# Editing a nanobody against a Roseovarius SnoaL-like domain protein

The target was a SnoaL-like domain protein from Roseovarius: MPSQVEKIQNIINAHINAWCRKSAEGVANTYTKDACFIINHGEPMNGHQDIADMVNGFCDEFPDVVLRLDHSFIAGLHAVYVWTFLGTQVGTGKYVEFQGWEEWELDENLKVTSSLGWYDAEDYERQLQA

The starting nanobody, numbered sequentially rather than by an antibody scheme, was: QVQLVESGGGLVQAGGSLRLSCAASRRTGKIYAMAWFRQAPGKEREFVAKIIWFIGERTYGDSVKGRFTISRDKGKNTVYLQMDSLKPEDTAVYYCAARLVGRVYNSEEDYDYWGQGTQVTVSS

Predicted complex (target, then binder):
């Protein structure tokens, strides 16, 4: 029987795989329907529709997206996973490869209730200008 | 094909606050980014703030960091600029801008649609 840590690691892996399949619904299902997700101290995304819009936005801009899991750290119902995003921008052909991380608070059903995403926006924009 | 309507400008004393709104009239399902720019008399148009619509990521010009907050209401296709701790140097016409597709930077060339502007005047 998998431990809670193993279950959460499996959830991170499935979440990454949903990104790579460009499944906005698959990504959103990681979160509770009232989850709050904030990227780079931005305006919050609330619930599945906002999260799906975010996934579709990135996948529309980078149809060849690959999200690679670099590291994960799990402590109880808190997790951090470090990712690398790879893709080619539609229209310009500019390639990006940038790292970030997401910090999760999970509930007892192992759904994400609160999420903070982080990446170097200046580096991302610099790569798109190159 | 998108019309942007700013509102909320006016006269305010230094140290005061003001909130600008900008509503987009178009019902397409996709706005990539919305931004605020400003232009004081005799000066070049200056980037104030932008928000990337689908992720909510916000960027601010150096002169307004810590005092201004950009936010959005996706259901109303509306962007807001909350301006706190206003200074006489903030006096300008404030313009709303929108980008529908593709990358954005902090330059006016990056935006496809513009509002007519709303005057903000900060008295000493």
């Amino acid at each position: 029987m998998p431990s809670q840590v193993e279950k959460i690691q499996n959830i991170i892996n499935a979440h990454i795989n949903a990104w790579c399949r460009k499944s906005a619904e698959g990504v959103a299902n990681t979160y509770t329907k009232d989850a709050c997700f904030i990227i780079n101290h931005g305006e919050p995304m609330n619930g599945h529709q906002d999260i799906a819009d975010m996934v579709n936005g990135f996948c529309d801009e980078f149809p060849d997206v690959v999200l690679r899991l670099d590291h994960s750290f799990i402590a109880g119902l808190h997790a951090v996973y470090v990712w690398t995003f790879l893709g080619t921008q539609v229209g310009t052909g500019k390639y990006v490869e940038f790292q970030g991380w997401e910090e999760w608070e999970l509930d007892e059903n192992l759904k994400v209730t609160s999420s903070l995403g982080w990446y170097d926006a200046e580096d991302y924009e610099r790569q798109l200008q190159a | 094909q998108v019309q942007l309507v700013e509102s909320g400008g006016g006269l305010v004393q230094a140290g005061g606050s003001l909130r600008l709104s900008c509503a987009a009239s178009r019902r397409t399902g996709k706005i990539y980014a919305m931004a605020w720019f400003r232009q004081a008399p005799g000066k070049e148009r200056e980037f104030v703030a932008k928000i990337i619509w689908f992720i909510g990521e916000r960027t601010y010009g150096d002169s307004v960091k810590g005092r201004f907050t950009i936010s959005r209401d996706k259901g109303k296709n509306t962007v807001y600029l909350q301006m706190d701790s206003l200074k006489p140097e903030d006096t300008a016409v404030y313009y709303c801008a929108a980008r529908l597709v593709g990358r954005v930077y902090n330059s006016e060339e990056d935006y496809d649609y513009w509002g007519q502007g709303t005057q903000v005047t900060v008295s000493s």

All structures and effects on binding described here were computed predictions, not measurements.

## Variant 1: R103Y

R103Y replaced Arg103 in the binder's CDR3 loop, which only grazed target Glu61, Gln89, Thr92 and Leu128. Predicted affinity was lower, so the starting design remained the parent sequence. The variant could not be placed reliably on the target, a result that arginine's faint contacts did not explain.

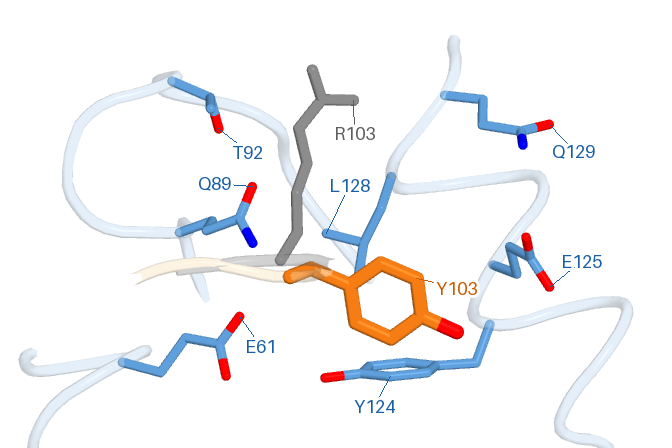
R103Y near target Glu61, Gln89, Thr92 and Leu128, with the old side chain gray, the new one orange and target residues blue. In every panel, a dashed line is a polar contact in that particular model; the text follows the consensus of the predictions, so the two can differ.

## Variant 2: I55S

In CDR2, I55S put a small, polar serine in place of an isoleucine that rested against target Ile39, Met54 and Phe58. Predicted affinity was far higher, and this variant became the parent sequence. Ser55 only brushed that patch, while binder Glu57 gained packing against target Ile39. Although isoleucine usually suits hydrophobic surroundings, its branched bulk may have kept the loop from settling.

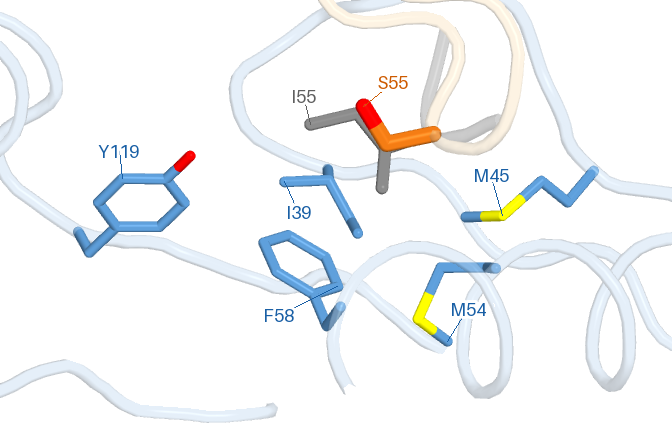
I55S beside target Ile39, Met54 and Phe58.

## Variant 3: R103Y with Ser55 present

R103Y was next made in the new parent sequence, where Arg103 lay against target Leu128. Predicted affinity was essentially unchanged, and the edit was not kept. Tyr103 contacted target Tyr124, Glu125 and Leu128 and hydrogen-bonded to Glu125. Extra contacts thus brought no clear benefit, and the same edit fared differently in different backgrounds.

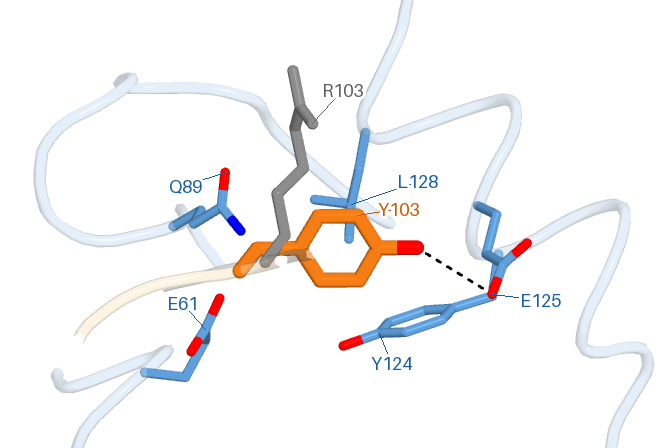
R103Y with target Tyr124, Glu125 and Leu128.

## Variant 4: F54N

F54N exchanged a CDR2 phenylalanine, whose ring covered target Met54, Gly57 and Phe58, for asparagine. The variant had far lower predicted affinity and was dropped. No dependable binding arrangement emerged, plausibly because a small polar amide could not replace a broad nonpolar face.

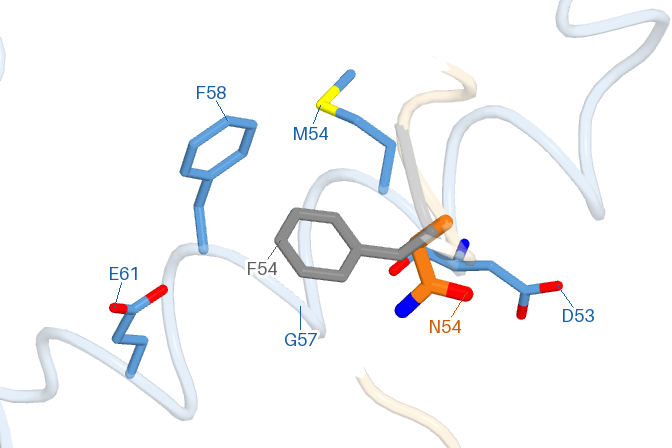
F54N, laid onto the earlier design's pose, near target Met54, Gly57 and Phe58.

## Variant 5: I51P

Binder Ile51, in CDR2, leaned on target Glu43 before I51P made it proline. Predicted affinity fell sharply, so isoleucine stayed. The modelled complex was uncertain. Proline restricts the backbone and lacks an amide hydrogen, so it may have distorted the start of the loop.

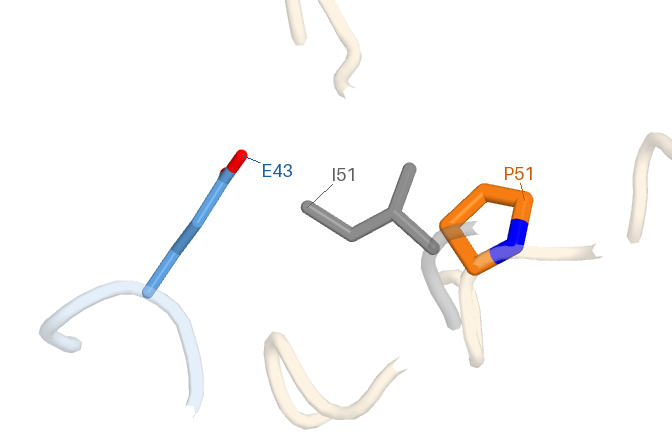
I51P next to target Glu43.

## Variant 6: G56F

G56F added an aromatic side chain at CDR2 Gly56, whose backbone hydrogen-bonded to the backbone of target Glu43. With predicted affinity much lower, the edit was discarded. The nanobody had no well-defined placement, perhaps because this close approach of backbones depended on glycine's small size or flexibility.

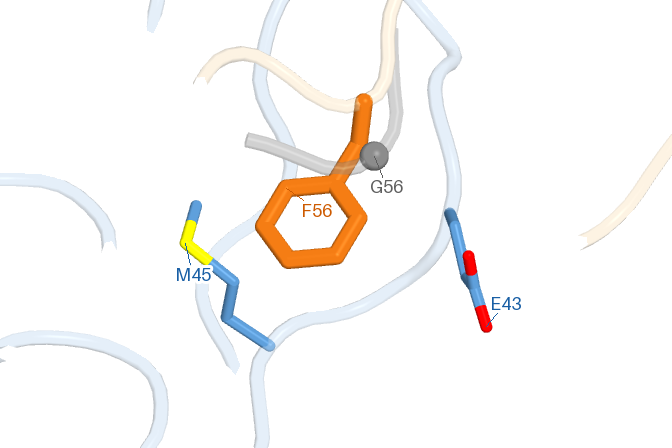
G56F near target Glu43 and Met45.

## Variant 7: S55F

S55F enlarged binder Ser55, which lightly touched target Ile39, Glu43, Met45, Met54 and Phe58. Predicted affinity was far lower, and serine was retained. No convincing complex was predicted. Together with the isoleucine result, this suggested that space mattered more here than hydrophobicity.

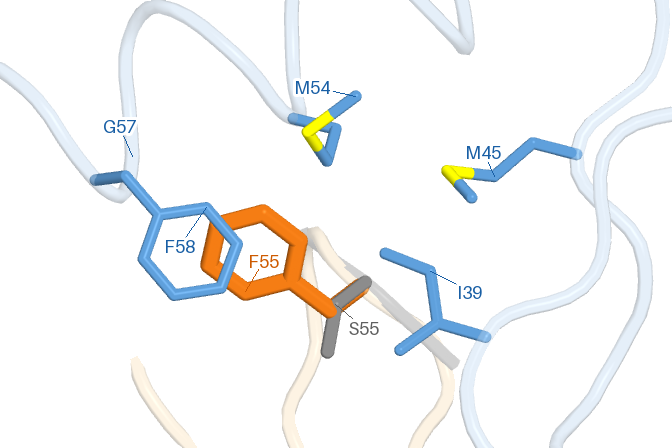
S55F, superimposed on the earlier design's pose, with target Ile39, Met45, Met54 and Phe58.

## Variant 8: F54L

F54L substituted leucine for the binder ring lying across target Met54, Gly57 and Phe58. The result was a much lower predicted affinity, and Phe54 stayed. The variant's position on the target was unresolved. Nonpolar character alone seemed insufficient, possibly because a flat ring fits better over the shallow surface at a helical glycine.

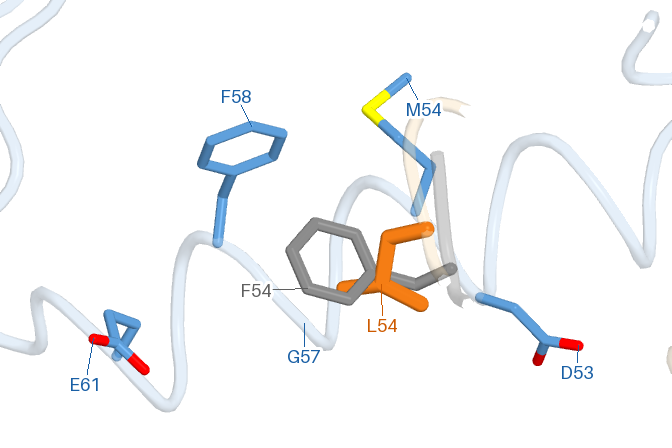
F54L facing target Met54, Gly57 and Phe58.

## Variant 9: E57W

Glu57 in CDR2 contacted target Ile39 and Tyr119 and hydrogen-bonded to Asn40 and Tyr119; E57W turned it into tryptophan. Predicted affinity dropped steeply, leaving the parent sequence as it was. The prediction gave no trustworthy binding mode. Tryptophan cannot accept hydrogen bonds as a carboxylate does, and it may also have been too large.

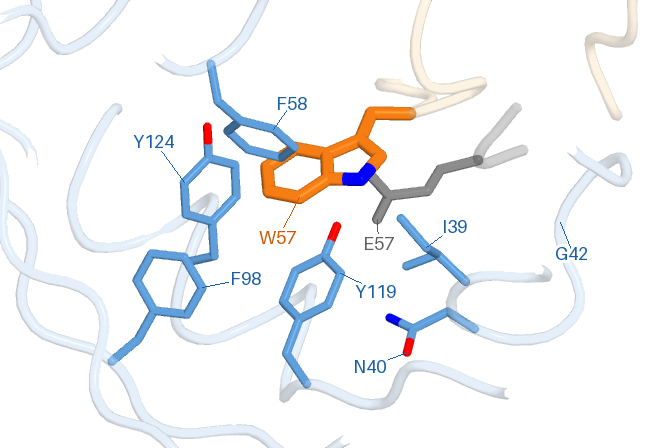
E57W among target Ile39, Asn40 and Tyr119.

## Variant 10: R58L

R58L replaced a CDR2 arginine that formed a salt bridge with target Glu43, hydrogen-bonded to the backbone of His41 and rested on Gly42. Predicted affinity was higher, and the edit joined I55S in the parent sequence.

Leu58 kept only the Gly42 contact, and binder Glu57 lost its hydrogen bond to target Asn40. However, binder Ser55 now packed against target Phe58, while framework Arg72 gained a backbone hydrogen bond to target Glu43 and a hydrogen bond to the backbone of target Pro44. Giving up the salt bridge may have let neighbouring parts of the binder sit more snugly.

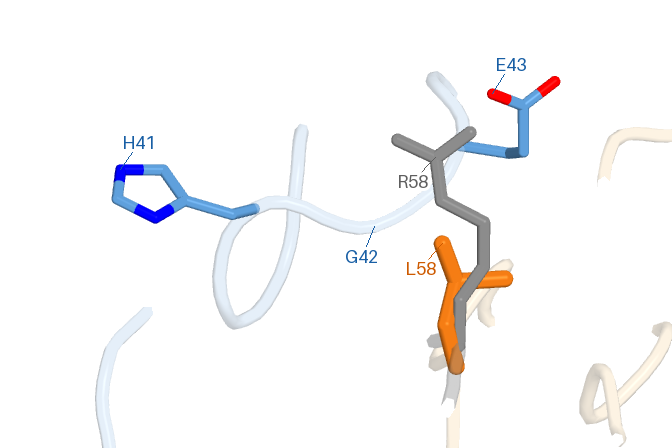
R58L alongside target His41, Gly42 and Glu43.

## Variant 11: Y32I

In CDR1, Y32I removed a tyrosine that both lay against target Glu61 and hydrogen-bonded to it. This lowered predicted affinity and was not carried forward. Ile32 made no persistent target contact, and binder Ser55 lost its packing with target Phe58. Isoleucine probably lacked the reach, as well as the hydroxyl, to engage the glutamate.

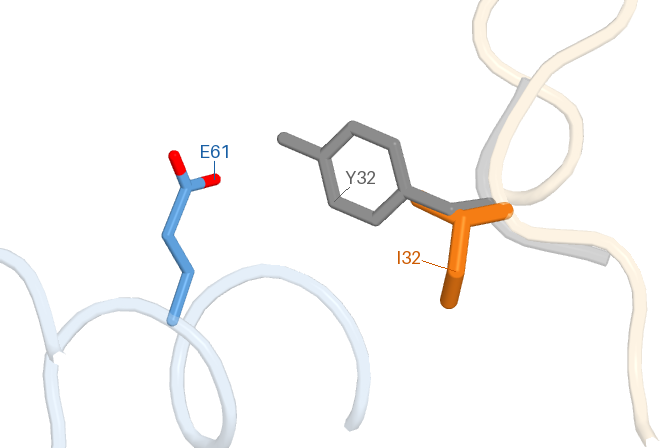
Y32I opposite target Glu61.

## Variant 12: E57L

E57L put leucine at binder Glu57, which now touched target Ile39 and Tyr119 and hydrogen-bonded only to Tyr119. Predicted affinity came out lower, so glutamate remained. Leu57 nestled against target Ile39, Asn40 and Tyr119, but that packing apparently did not make up for the missing hydrogen bond.

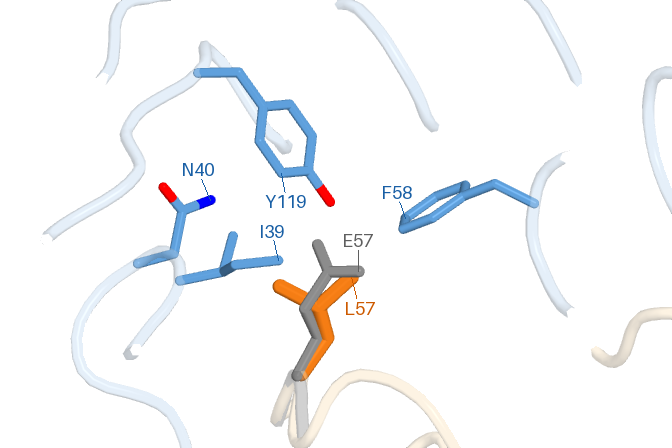
E57L with target Ile39, Asn40 and Tyr119.

## Variant 13: F54A

F54A cut binder Phe54, still seated on target Met54, Gly57 and Phe58, back to a methyl side chain. Predicted affinity was far lower, and the variant was set aside. As with asparagine and leucine, no reliable complex formed in the model, supporting the idea that the ring was an anchor.

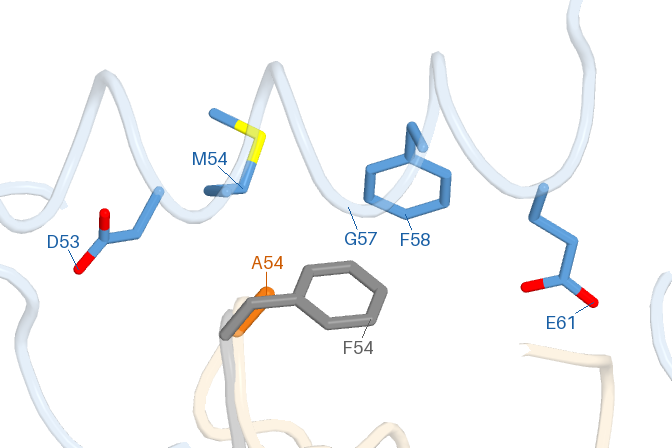
F54A near target Met54, Gly57 and Phe58.

## Variant 14: G56N

G56N introduced asparagine at binder Gly56, the backbone partner of target Glu43. A large fall in predicted affinity followed, and glycine was kept. Asn56 preserved the backbone bond and added packing against Glu43, and binder Glu57 regained its bond to target Asn40. Yet target Glu43 lost its packing with binder Ile51 and its backbone hydrogen bond with binder Arg72, while binder Tyr32 lost its bond to target Glu61. A side chain here may have shifted the wider interface.

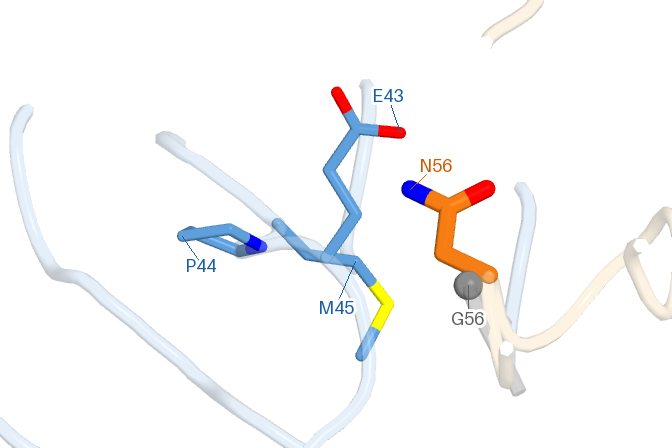
G56N beside target Glu43, Pro44 and Met45.

## Variant 15: S55D

S55D placed a negative charge where binder Ser55 met target Phe58. Predicted affinity was lower, and the edit was dropped. Asp55 still contacted Phe58, and binder Glu57 gained packing and a hydrogen bond with target Asn40. In CDR3, Arg103 lost its packing with target Gln89, and Tyr105 its bond to the backbone of target Leu128. A larger, charged group was probably harder to accommodate beside the hydrophobic patch.

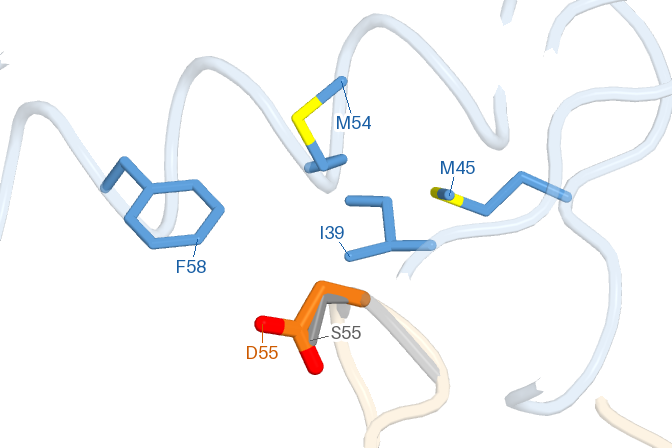
S55D near target Ile39, Met54 and Phe58.

## Variant 16: Y105F

Y105F removed the hydroxyl from CDR3 Tyr105, which hydrogen-bonded to the backbone of target Leu128 and lay against Gln129. Predicted affinity hardly moved, and the parent sequence stood. Phe105 packed against both residues. Binder Arg103 gained contact with target Thr92 but lost its Glu125 salt bridge and Leu128 packing, and framework Lys74 lost packing with target Asp50. The ring appeared sufficient at this position.

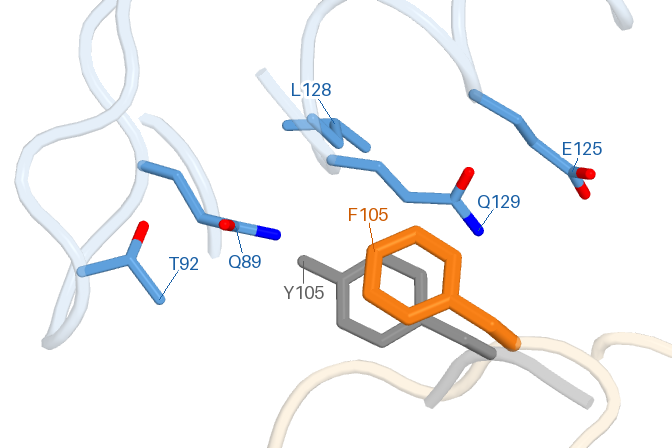
Y105F beside target Leu128 and Gln129.

## Variant 17: E57S

E57S shortened the binder glutamate that reached target Ile39 and hydrogen-bonded to Tyr119. Predicted affinity was much lower, so Glu57 stayed. Ser57 scarcely reached Tyr119. Binder Arg103 also lost its salt bridge to target Glu125 and its packing with Leu128, and binder Tyr105 lost its bond to that leucine's backbone. Comparison with the milder E57L result suggested that both length and hydrogen bonding mattered.

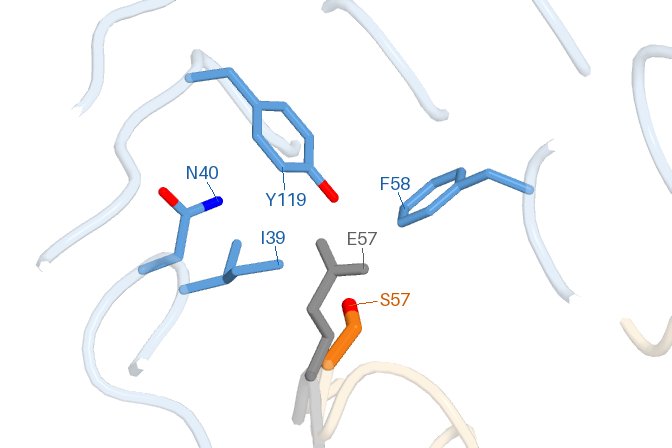
E57S with target Ile39, Asn40 and Tyr119.

## Variant 18: Y32F

Y32F took the hydroxyl off binder Tyr32, which touched and hydrogen-bonded to target Glu61. Predicted affinity was far lower, and tyrosine was retained. Phe32 still rested on Glu61, and binder Glu57 regained its bond to target Asn40, but binder Arg72 lost its contacts with target Glu43 and Pro44. The hydroxyl may have helped orient the nanobody, although the local contacts did not explain why phenylalanine fared worse than isoleucine.

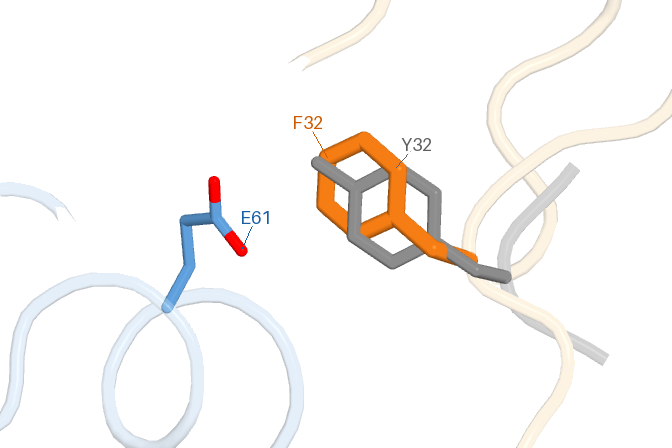
Y32F next to target Glu61.

## The resulting design

The best design carried I55S and R58L: QVQLVESGGGLVQAGGSLRLSCAASRRTGKIYAMAWFRQAPGKEREFVAKIIWFSGELTYGDSVKGRFTISRDKGKNTVYLQMDSLKPEDTAVYYCAARLVGRVYNSEEDYDYWGQGTQVTVSS

Its predicted affinity was far higher than that of the starting nanobody, and its interface was modelled with moderate confidence.

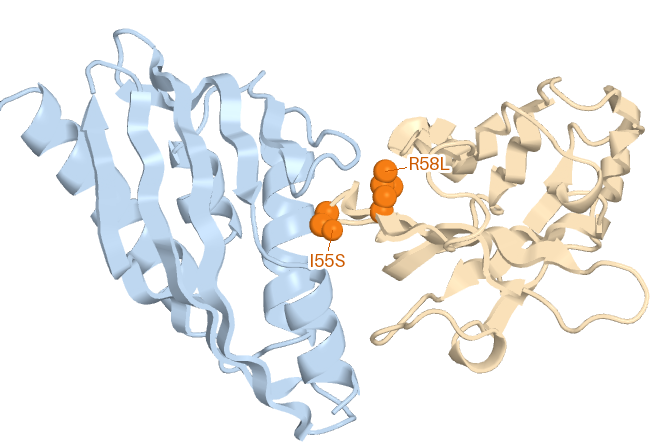
The whole final complex, with the target pale blue, the binder pale orange and the side chains from I55S and R58L as orange spheres.

## What this target wants from a binder

The predictions favored an interface built around CDR2. They preferred binder Phe54 over target Met54, Gly57 and Phe58, a small uncharged serine at binder position 55, and Gly56 paired with the backbone of target Glu43, with binder Ile51 alongside. Binder position 57 did best with glutamate, long enough to reach target Ile39 and able to hydrogen-bond to Tyr119. At binder position 58, leucine was preferred to arginine despite the lost salt bridge.

Outside CDR2, the predictions favored binder Tyr32 with its hydroxyl bonded to target Glu61. CDR3 seemed more tolerant, accepting phenylalanine at 105 and, once Ser55 was present, tyrosine at 103. Framework Arg72 engaged target Glu43 and Pro44, and framework Lys74 formed salt bridges with target Asp50 and Asp53, though neither was tested by an edit.

The binder changes that the predictions disfavored were removing the ring at 54, adding bulk or negative charge at 55, adding a side chain at 56, placing proline at 51, and replacing the hydrogen-bonding side chains at 32 or 57.